# Editing a minibinder against a bacterial HPt domain

A histidine stands out from one helix of this binding site, close to an arginine and a patch of small residues. It belongs to our target, a bacterial HPt domain-containing protein.

Target sequence: MTTINHNRLNSILLLSVKNKPQILQMLQNLINNAPQHIALLNQFVVAEQTEQARQLLHKVRGSFATIGADELAKQALILEDQLAAVSAIAPEAIQPFIALYQQSCSELQTVVNSHASQPCEPTEKLDLNNLHRLLLTQNMQACNVVLQGNTELKQLLPEKQAALFFHLVASLDFAAAARLLQDHLPTGTLGK

Starting minibinder, 89 residues: GKSLKEKMIEVLKENKDEAIEFMEDEGYEVSDEIKKDFEEENFEKLLDFDYYGDEEAIEAVAYVQEWLMKYLSENDEEVFKELLKSLVQ

The two are predicted to dock like this:
């Protein structure tokens, strides 16, 4: 069973070959935000913070409708309307939505993984100075460089720092990613 | 400077027929309400997933967003990057 409108998702992924890595990074970011959003949604529902729950659902609905997660967007709207009509709902009532959210992200992850492996040419000549510059200047090409240099970055950074670095780039927090590189690479590795 | 929303509205204002044609080519039957919003240039509504409040409205806004991604990726890469960032944040 699929929860993703593959016609729309494929249309977005095929907008241009040049922008495909940036689109894939955006999709990965949506996936990576889901655990935090699920935790917050549970907290808001238990605490009867219905406006915050509605705002979170609104954000999820808009982003996921855009990329073809139509069923998730429909269920988000249903919950938003329920929360607008009453001051509280039982935490059990959101569990089907949470399951659908996780399923939609799992399907999306499969799509992202299939595209990220092609073309699968690891860049053995990662240019760290160029990557650092792209991050400092908020240049979206940083996402392309990180995707292509993934293996080399895992070799250059301690395991924990590599995981954090990939998370920061995925979250588009390029300033923090740049600081992490500066702090965890040998002195003099990066340019001025 | 103009906000991302203002930039998208300007694009829609200049490309109404192309956006509608794209939505129809993708298989979405554009309702009379949506066509009226294009004609009256109610683009803030067409960019707001809450405004229409039903399943049809969610799909229409999603198709408008998809067309904007297509147009901006071809015609204004800086605004396209801004749009991608906004979907995550």
């Amino acid at each position: 069973m699929t929860t993703i409108n593959h016609n729309r998702l494929n249309s977005i992924l095929l907008l241009s070959v040049k922008n495909k890595p940036q689109i894939l990074q955006m999709l990965q970011n949506l996936i990576n935000n889901a655990p935090q959003h699920i935790a917050l949604l549970n907290q808001f529902v238990v605490a009867e913070q219905t406006e915050q729950a509605r705002q979170l659902l609104h954000k999820v609905r808009g982003s996921f409708a855009t990329i073809g997660a139509d069923e998730l967007a429909k269920q988000a709207l249903i919950l938003e309307d329920q929360l607008a009509a009453v001051s509280a709902i039982a935490p059990e009532a959101i569990q089907p939505f949470i399951a659908l959210y996780q399923q939609s992200c799992s399907e999306l992850q499969t799509v992202v993984n299939s595209h990220a492996s092609q073309p699968c040419e690891p860049t053995e000549k990662l240019d760290l100075n160029n990557l650092h510059r792209l991050l400092l200047t908020q240049n979206m090409q940083a996402c392309n460089v990180v995707l292509q240099g993934n293996t080399e970055l895992k070799q250059l950074l301690p395991e924990k720092q590599a995981a954090l670095f990939f998370h920061l780039v995925a979250s588009l927090d390029f300033a923090a990613a740049a600081r992490l590189l500066q702090d965890h690479l040998p002195t003099g590795t990066l340019g001025k | 400077g103009k906000s991302l929303k203002e930039k998208m509205i300007e694009v829609l204002k200049e490309n109404k027929d192309e956006a509608i044609e794209f939505m129809e080519d993708e298989g979405y039957e554009v309702s009379d309400e949506i066509k009226k919003d294009f004609e009256e240039e109610n683009f803030e509504k067409l960019l707001d997933f809450d405004y229409y409040g039903d399943e049809e409205a969610i799909e229409a806004v999603a198709y408008v967003q998809e067309w904007l991604m297509k147009y901006l990726s071809e015609n204004d890469e800086e605004v396209f990057k801004e749009l991608l960032k906004s979907l995550v944040q």

A binder loop lies beside the target's His58 and Arg61, while binder helices 4 and 5 supply the remaining contacts. All structures and binding outcomes here come from computer prediction, not measurement. Each variant edits the best design so far, and edited positions always belong to the binder.

## p.Asp54Ile/p.Gln65Ser

Loop residue Asp54 grazes target Leu77, and Gln65 in helix 4 rests on target Thr66. Predicted binding is essentially unchanged. Both replacements keep those contacts, though binder Asp50 loses its bonds to target His58 and Arg61. Neither edit is kept.

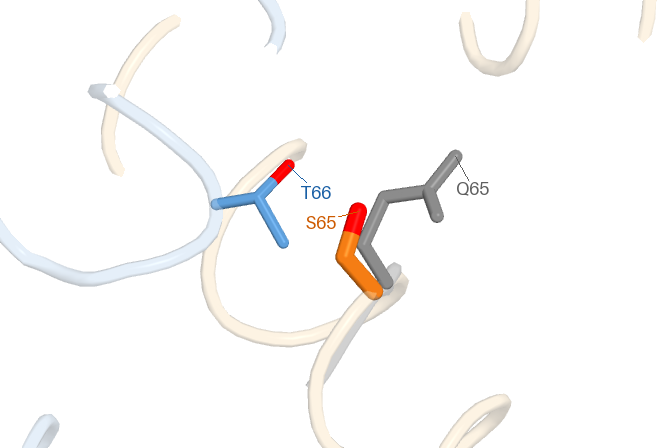
The p.Gln65Ser edit beside Thr66, with the old side chain gray, the new one orange and target residues blue. Throughout, dashed lines are the polar contacts of just the one model drawn; only those that persist from model to model count as bonds in the text.

## p.Asp25Asn/p.Ser73Asp

Asp25 in helix 1 has no steady target contact, while Ser73 in helix 4 brushes target Leu15 and Asn19. This variant outperforms the start in silico, and both edits carry forward. Asp73 hydrogen-bonds to target Ser16 and Asn19 and makes a backbone hydrogen bond with Lys18. Since Asn25 stays unengaged, the carboxylate's fit to this polar loop probably explains the gain.

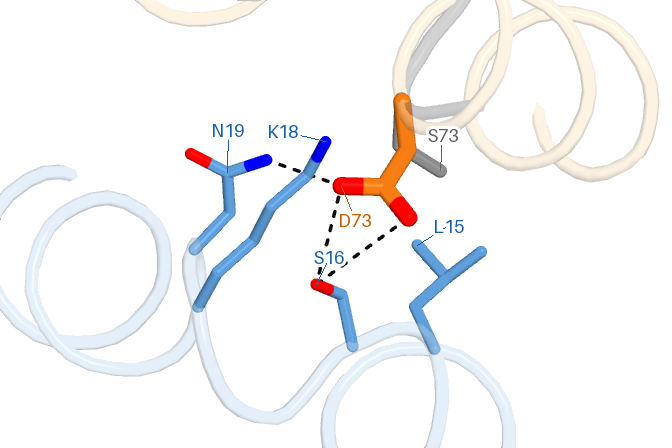
The p.Ser73Asp edit near target Leu15, Ser16, Lys18 and Asn19, with the old binder overlaid on the new pose.

## p.Asp73Glu/p.Glu77Val

Asp73 holds that target loop, and Glu77 in helix 5 skims its Lys18 and Asn19. Predicted binding is greatly reduced, and no reliable pose emerges. A longer acid and a lost charge may both disturb the loop contacts.

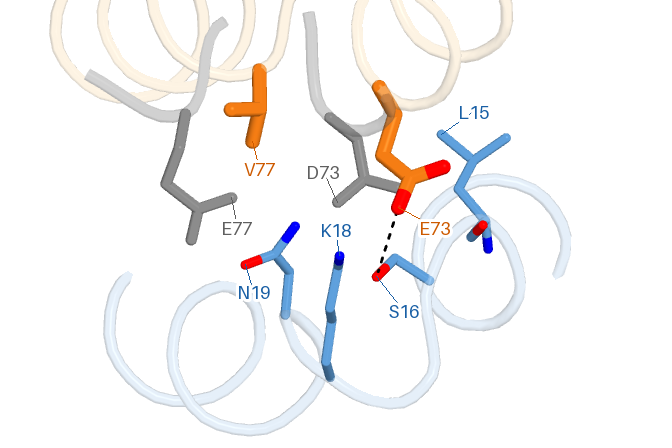
The p.Asp73Glu/p.Glu77Val edits with target Leu15, Ser16, Lys18 and Asn19.

## p.Asp73Glu/p.Leu87Glu

The loop-binding Asp73 lengthens again, alongside an edit to Leu87, which sits against target Met26 and Thr66 from helix 5. The variant is expected to be a far weaker binder. Glu73 keeps target Ser16 and Asn19 but loses Lys18, while Glu87 turns to target Leu30 and Asn33. Putting charge into a hydrophobic contact is a plausible cost.

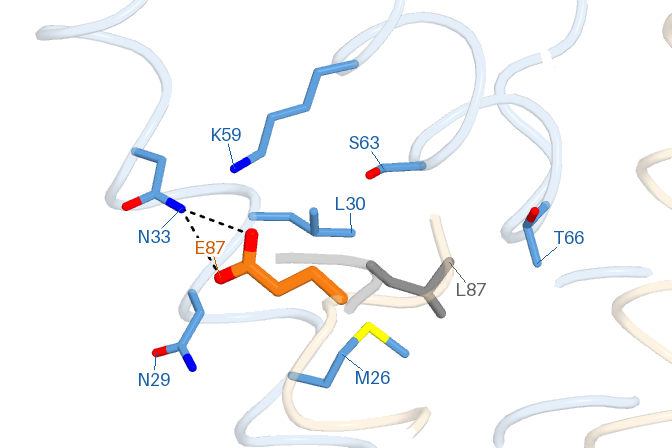
The p.Leu87Glu edit among target Met26, Asn29, Leu30, Asn33, Lys59, Ser63 and Thr66.

## p.Ile58Arg/p.Tyr63Gln

In helix 4, Ile58 leans on target Leu77 and Tyr63 just reaches target Arg8. The pair is far inferior by the score. Arg58 forms a salt bridge with target Asp70, and Gln63 has no steady partner. The new ion pair apparently cannot repay the lost packing.

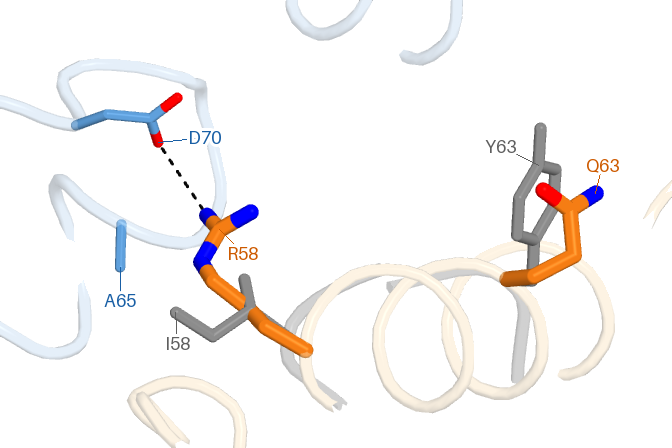
The p.Ile58Arg/p.Tyr63Gln edits near target Ala65 and Asp70, with the old binder overlaid on the new pose.

## p.Gly53Phe/p.Glu59Ser

Loop residue Gly53 lightly contacts target Leu77, as helix 4's Glu59 does target Arg8. This variant underperforms substantially in silico. Phe53 only grazes target Leu77 and Asp81, and Ser59 disengages. Losing glycine's flexibility, or an acid near Arg8, could be responsible.

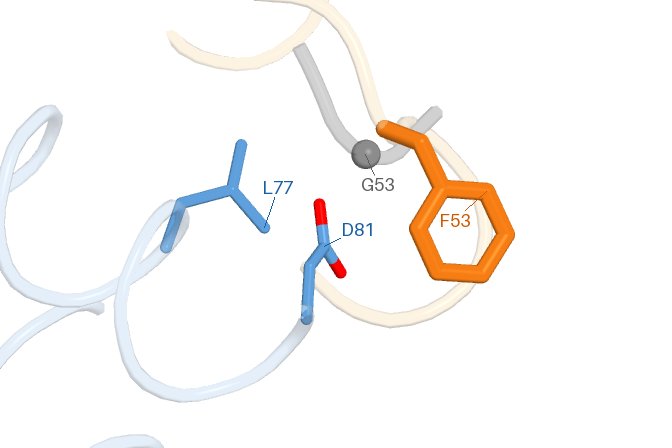
The p.Gly53Phe edit near target Leu77 and Asp81, with the old binder overlaid on the new pose.

## p.Ala62Met/p.Gln65His

Along helix 4, Ala62 meets target Arg8 and Gln65 meets target Thr66. The variant is predicted to bind much more weakly. Met62 adds a backbone hydrogen bond with target Arg8 and reaches Ala65, but His65 loosens from Thr66. Extra bulk may keep the helix from settling.

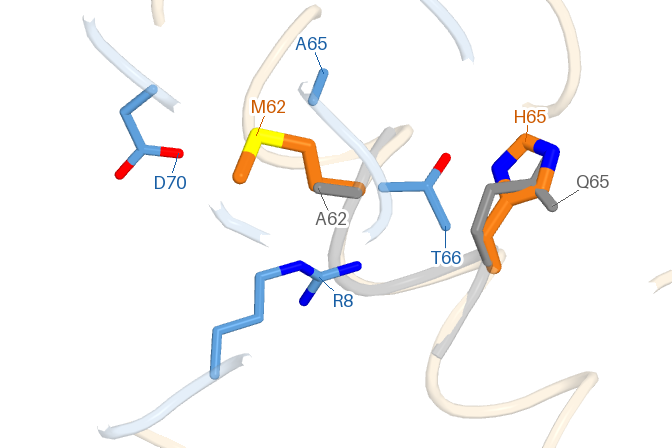
The p.Ala62Met/p.Gln65His edits with target Arg8, Ala65, Thr66 and Asp70.

## p.Phe49Trp/p.Ala62Asp

Loop residue Phe49 covers target Gly62 and shares a backbone hydrogen bond with Arg61, while binder Ala62 abuts target Arg8. Predicted binding is sharply reduced. With no trustworthy pose, we can only suspect that a larger ring or a new charge fits these close quarters poorly.

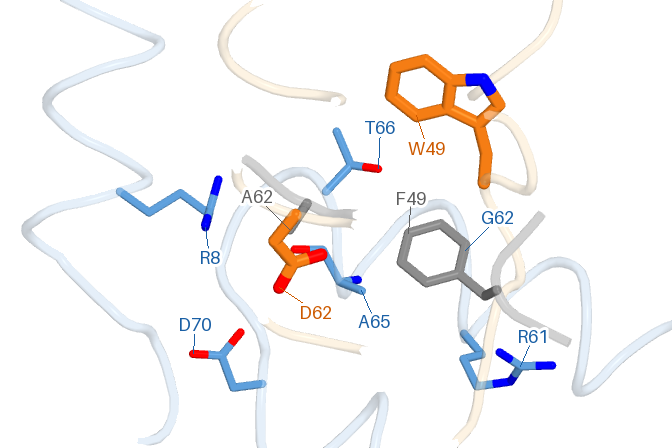
The p.Phe49Trp/p.Ala62Asp edits, placed on the earlier pose, with target Arg8, Arg61, Gly62, Ala65, Thr66 and Asp70.

## p.Gln65Ala/p.Lys81Ile

Gln65 lies against target Thr66, and Lys81 in helix 5 brushes target Gln22. By the score, the result is inferior. Ala65 retains its contact and Ile81 presses closer to Gln22, so the contacts do not explain the decline.

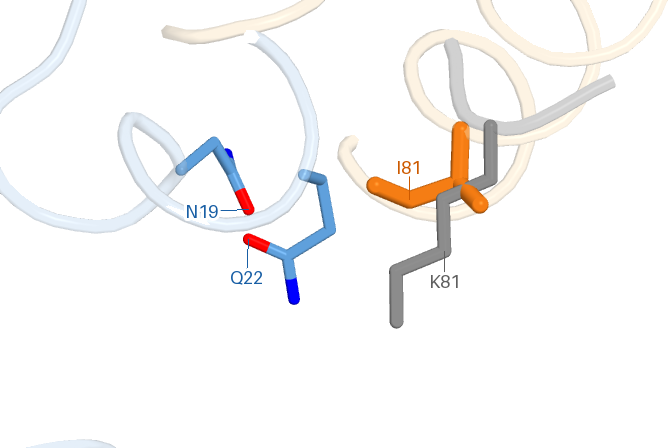
The p.Lys81Ile edit beside target Asn19 and Gln22.

## p.Glu66Asp/p.Gln89Gly

Glu66 in helix 4 hydrogen-bonds to target Ser11, and the terminal Gln89 has a backbone hydrogen bond with target Lys59. A much weaker binder is expected, and its placement is uncertain. Aspartate's shorter reach and lower helix preference may contribute, as may a floppier tail.

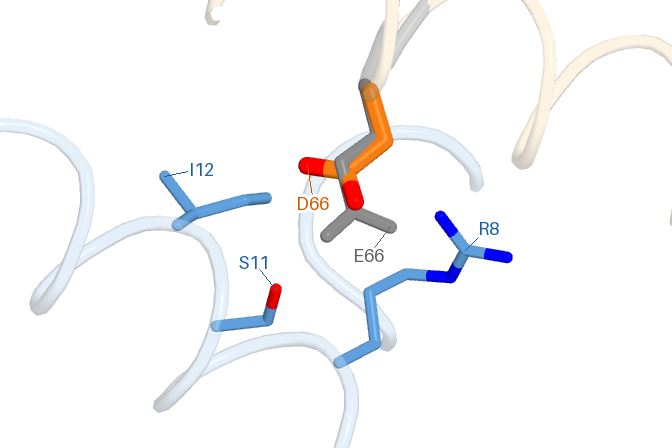
The p.Glu66Asp edit, placed on the earlier pose, with target Arg8, Ser11 and Ile12.

## p.Ile58Val/p.Asp73Ser

Ile58 contacts target Leu77, while Asp73 bonds to target Ser16, Lys18 and Asn19. In silico, the variant underperforms by a wide margin. Val58 makes no steady contact, and Ser73 holds only Asn19. Shortening both side chains probably loosens helix 4 at both ends.

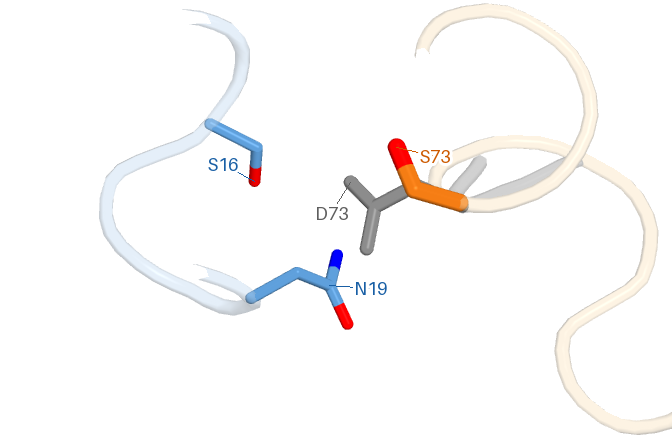
The p.Asp73Ser edit near target Ser16 and Asn19, with the old binder overlaid on the new pose.

## p.Glu66Ser/p.Glu77Met

Glu66 bonds to target Ser11, and Glu77 sits at the edge of target Lys18 and Asn19. Predicted binding is heavily reduced, with no dependable pose. Serine may leave a gap, and methionine cannot complement the lysine's charge.

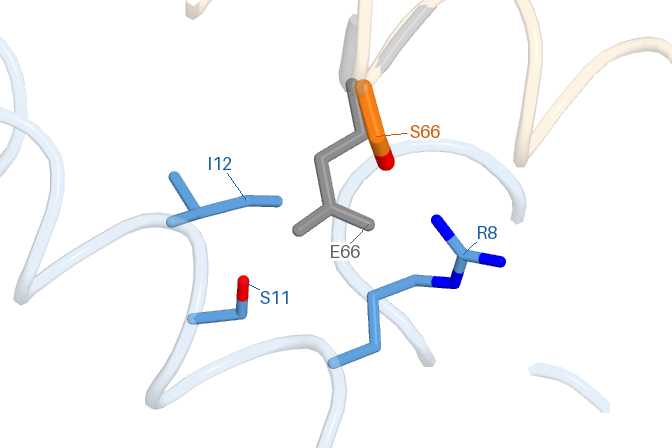
The p.Glu66Ser edit, placed on the earlier pose, with target Arg8, Ser11 and Ile12.

## p.Asp50Ser/p.Lys70Glu

Loop residue Asp50 skims target His58, and Lys70 in helix 4 lies along target Leu15. The variant is predicted to bind far more weakly. Ser50 makes only light contacts, Glu70 draws back from Leu15, and binder Glu66 loses target Ser11. Lysine's longer hydrocarbon stem may suit the leucine better.

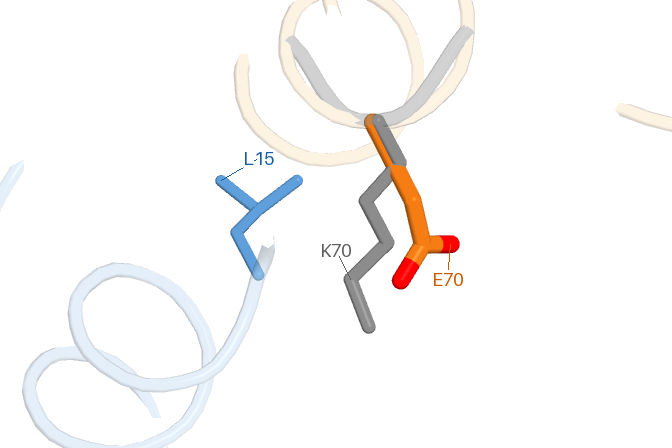
The p.Lys70Glu edit beside target Leu15, with the old binder overlaid on the new pose.

## p.Glu66Ile/p.Lys85Glu

Glu66 hydrogen-bonds to target Ser11, whereas Lys85 in helix 5 has no steady partner. Predicted binding is improved, and both edits join the best design so far. Ile66 nestles against target Arg8, Ser11 and Ile12, while Glu85 remains unengaged. Binder Glu26 now bonds to target Asn7 and Ser11, and binder Glu59 pairs with Arg8. Isoleucine likely supplies nonpolar bulk that aspartate and serine lack.

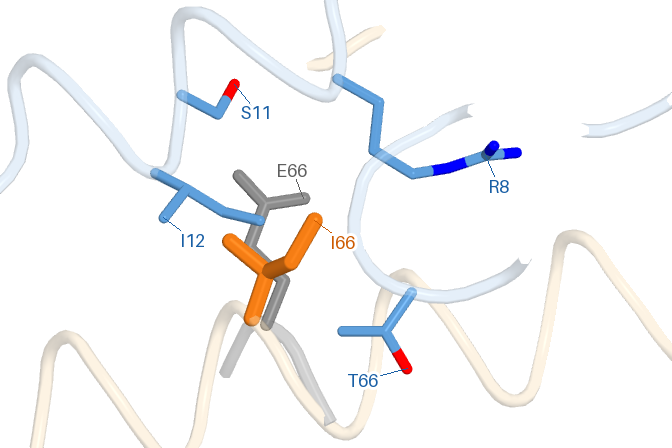
The p.Glu66Ile edit among target Arg8, Ser11, Ile12 and Thr66.

## p.Asp17Glu/p.Val61Ala

Neither Asp17 in helix 1 nor Val61 in helix 4 steadily contacts the target. The variant is predicted to bind more tightly, so both edits are kept. The replacements are equally unengaged. Elsewhere, binder Asp48, Gln65 and Val88 gain contacts with target His58, Thr66 and Leu30, respectively, while others lapse, including Asp50's salt bridge to target Arg61. Internal repacking is possible, but the contacts offer no clear explanation.

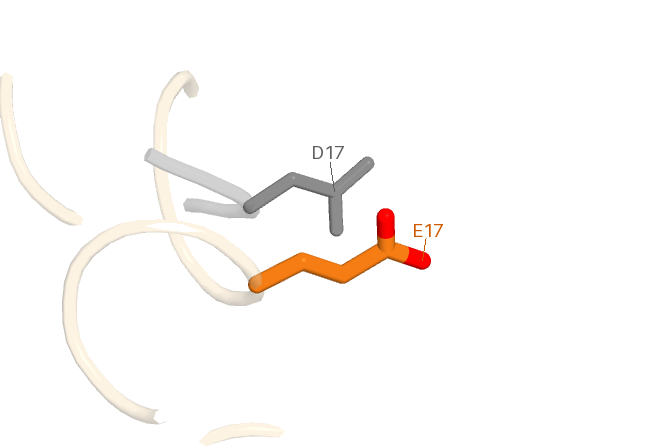
The p.Asp17Glu edit, with no target residue near enough to draw.

## p.Asp48Pro/p.Ile58Lys

Asp48 in helix 3 shares a backbone hydrogen bond with target His58, and binder Ile58 grazes target Arg61, Ala65, Ala73 and Leu77. The score rates this variant far inferior. Pro48 disengages, Lys58 lies against Arg61, and binder Phe49 loses target Arg61 and Gly62. Proline may distort the adjoining loop, and lysine brings like charges together.

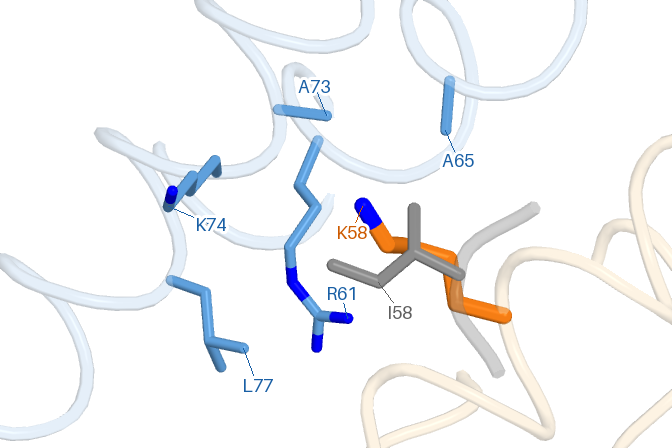
The p.Ile58Lys edit among target Arg61, Ala65, Ala73, Lys74 and Leu77.

## What this target wants from a binder

The best design overall carries p.Asp17Glu/p.Asp25Asn/p.Val61Ala/p.Glu66Ile/p.Ser73Asp/p.Lys85Glu. It far outperforms the start in silico, with a confidently predicted interface.

Final sequence: GKSLKEKMIEVLKENKEEAIEFMENEGYEVSDEIKKDFEEENFEKLLDFDYYGDEEAIEAAAYVQIWLMKYLDENDEEVFKELLESLVQ

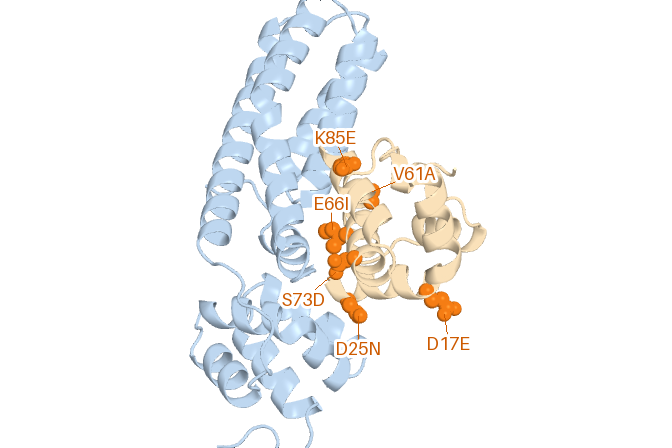
The final complex, with the target pale blue, the binder pale orange and side chains that differ from the start as orange spheres.

Because the edits come in pairs, individual preferences remain inferences. The predictions favor aspartate at binder position 73 for the target loop from Ser16 to Asn19, supported by Glu77 opposite target Lys18. They also favor isoleucine at 66 against target Arg8 and Ile12, with an acidic Glu59 and a small Ala62 nearby on the binder.

Nonpolar contacts carry much of the remaining modelled interface. Binder Phe49 covers target Gly62, and binder Met69 and Lys70 meet target Leu15. Helix 5's Phe80, Leu84, Leu87 and Val88 line the target surface around Ile23 and Met26, although only Leu87 among them is tested here.

The predictions argue against charge at binder positions 58 and 87, shorter side chains at 58 and 66, bulk or charge at 62, glutamate or serine at 73, and nonpolar replacements at 77. Around Phe49, they favor leaving the loop as it is, without proline or larger rings.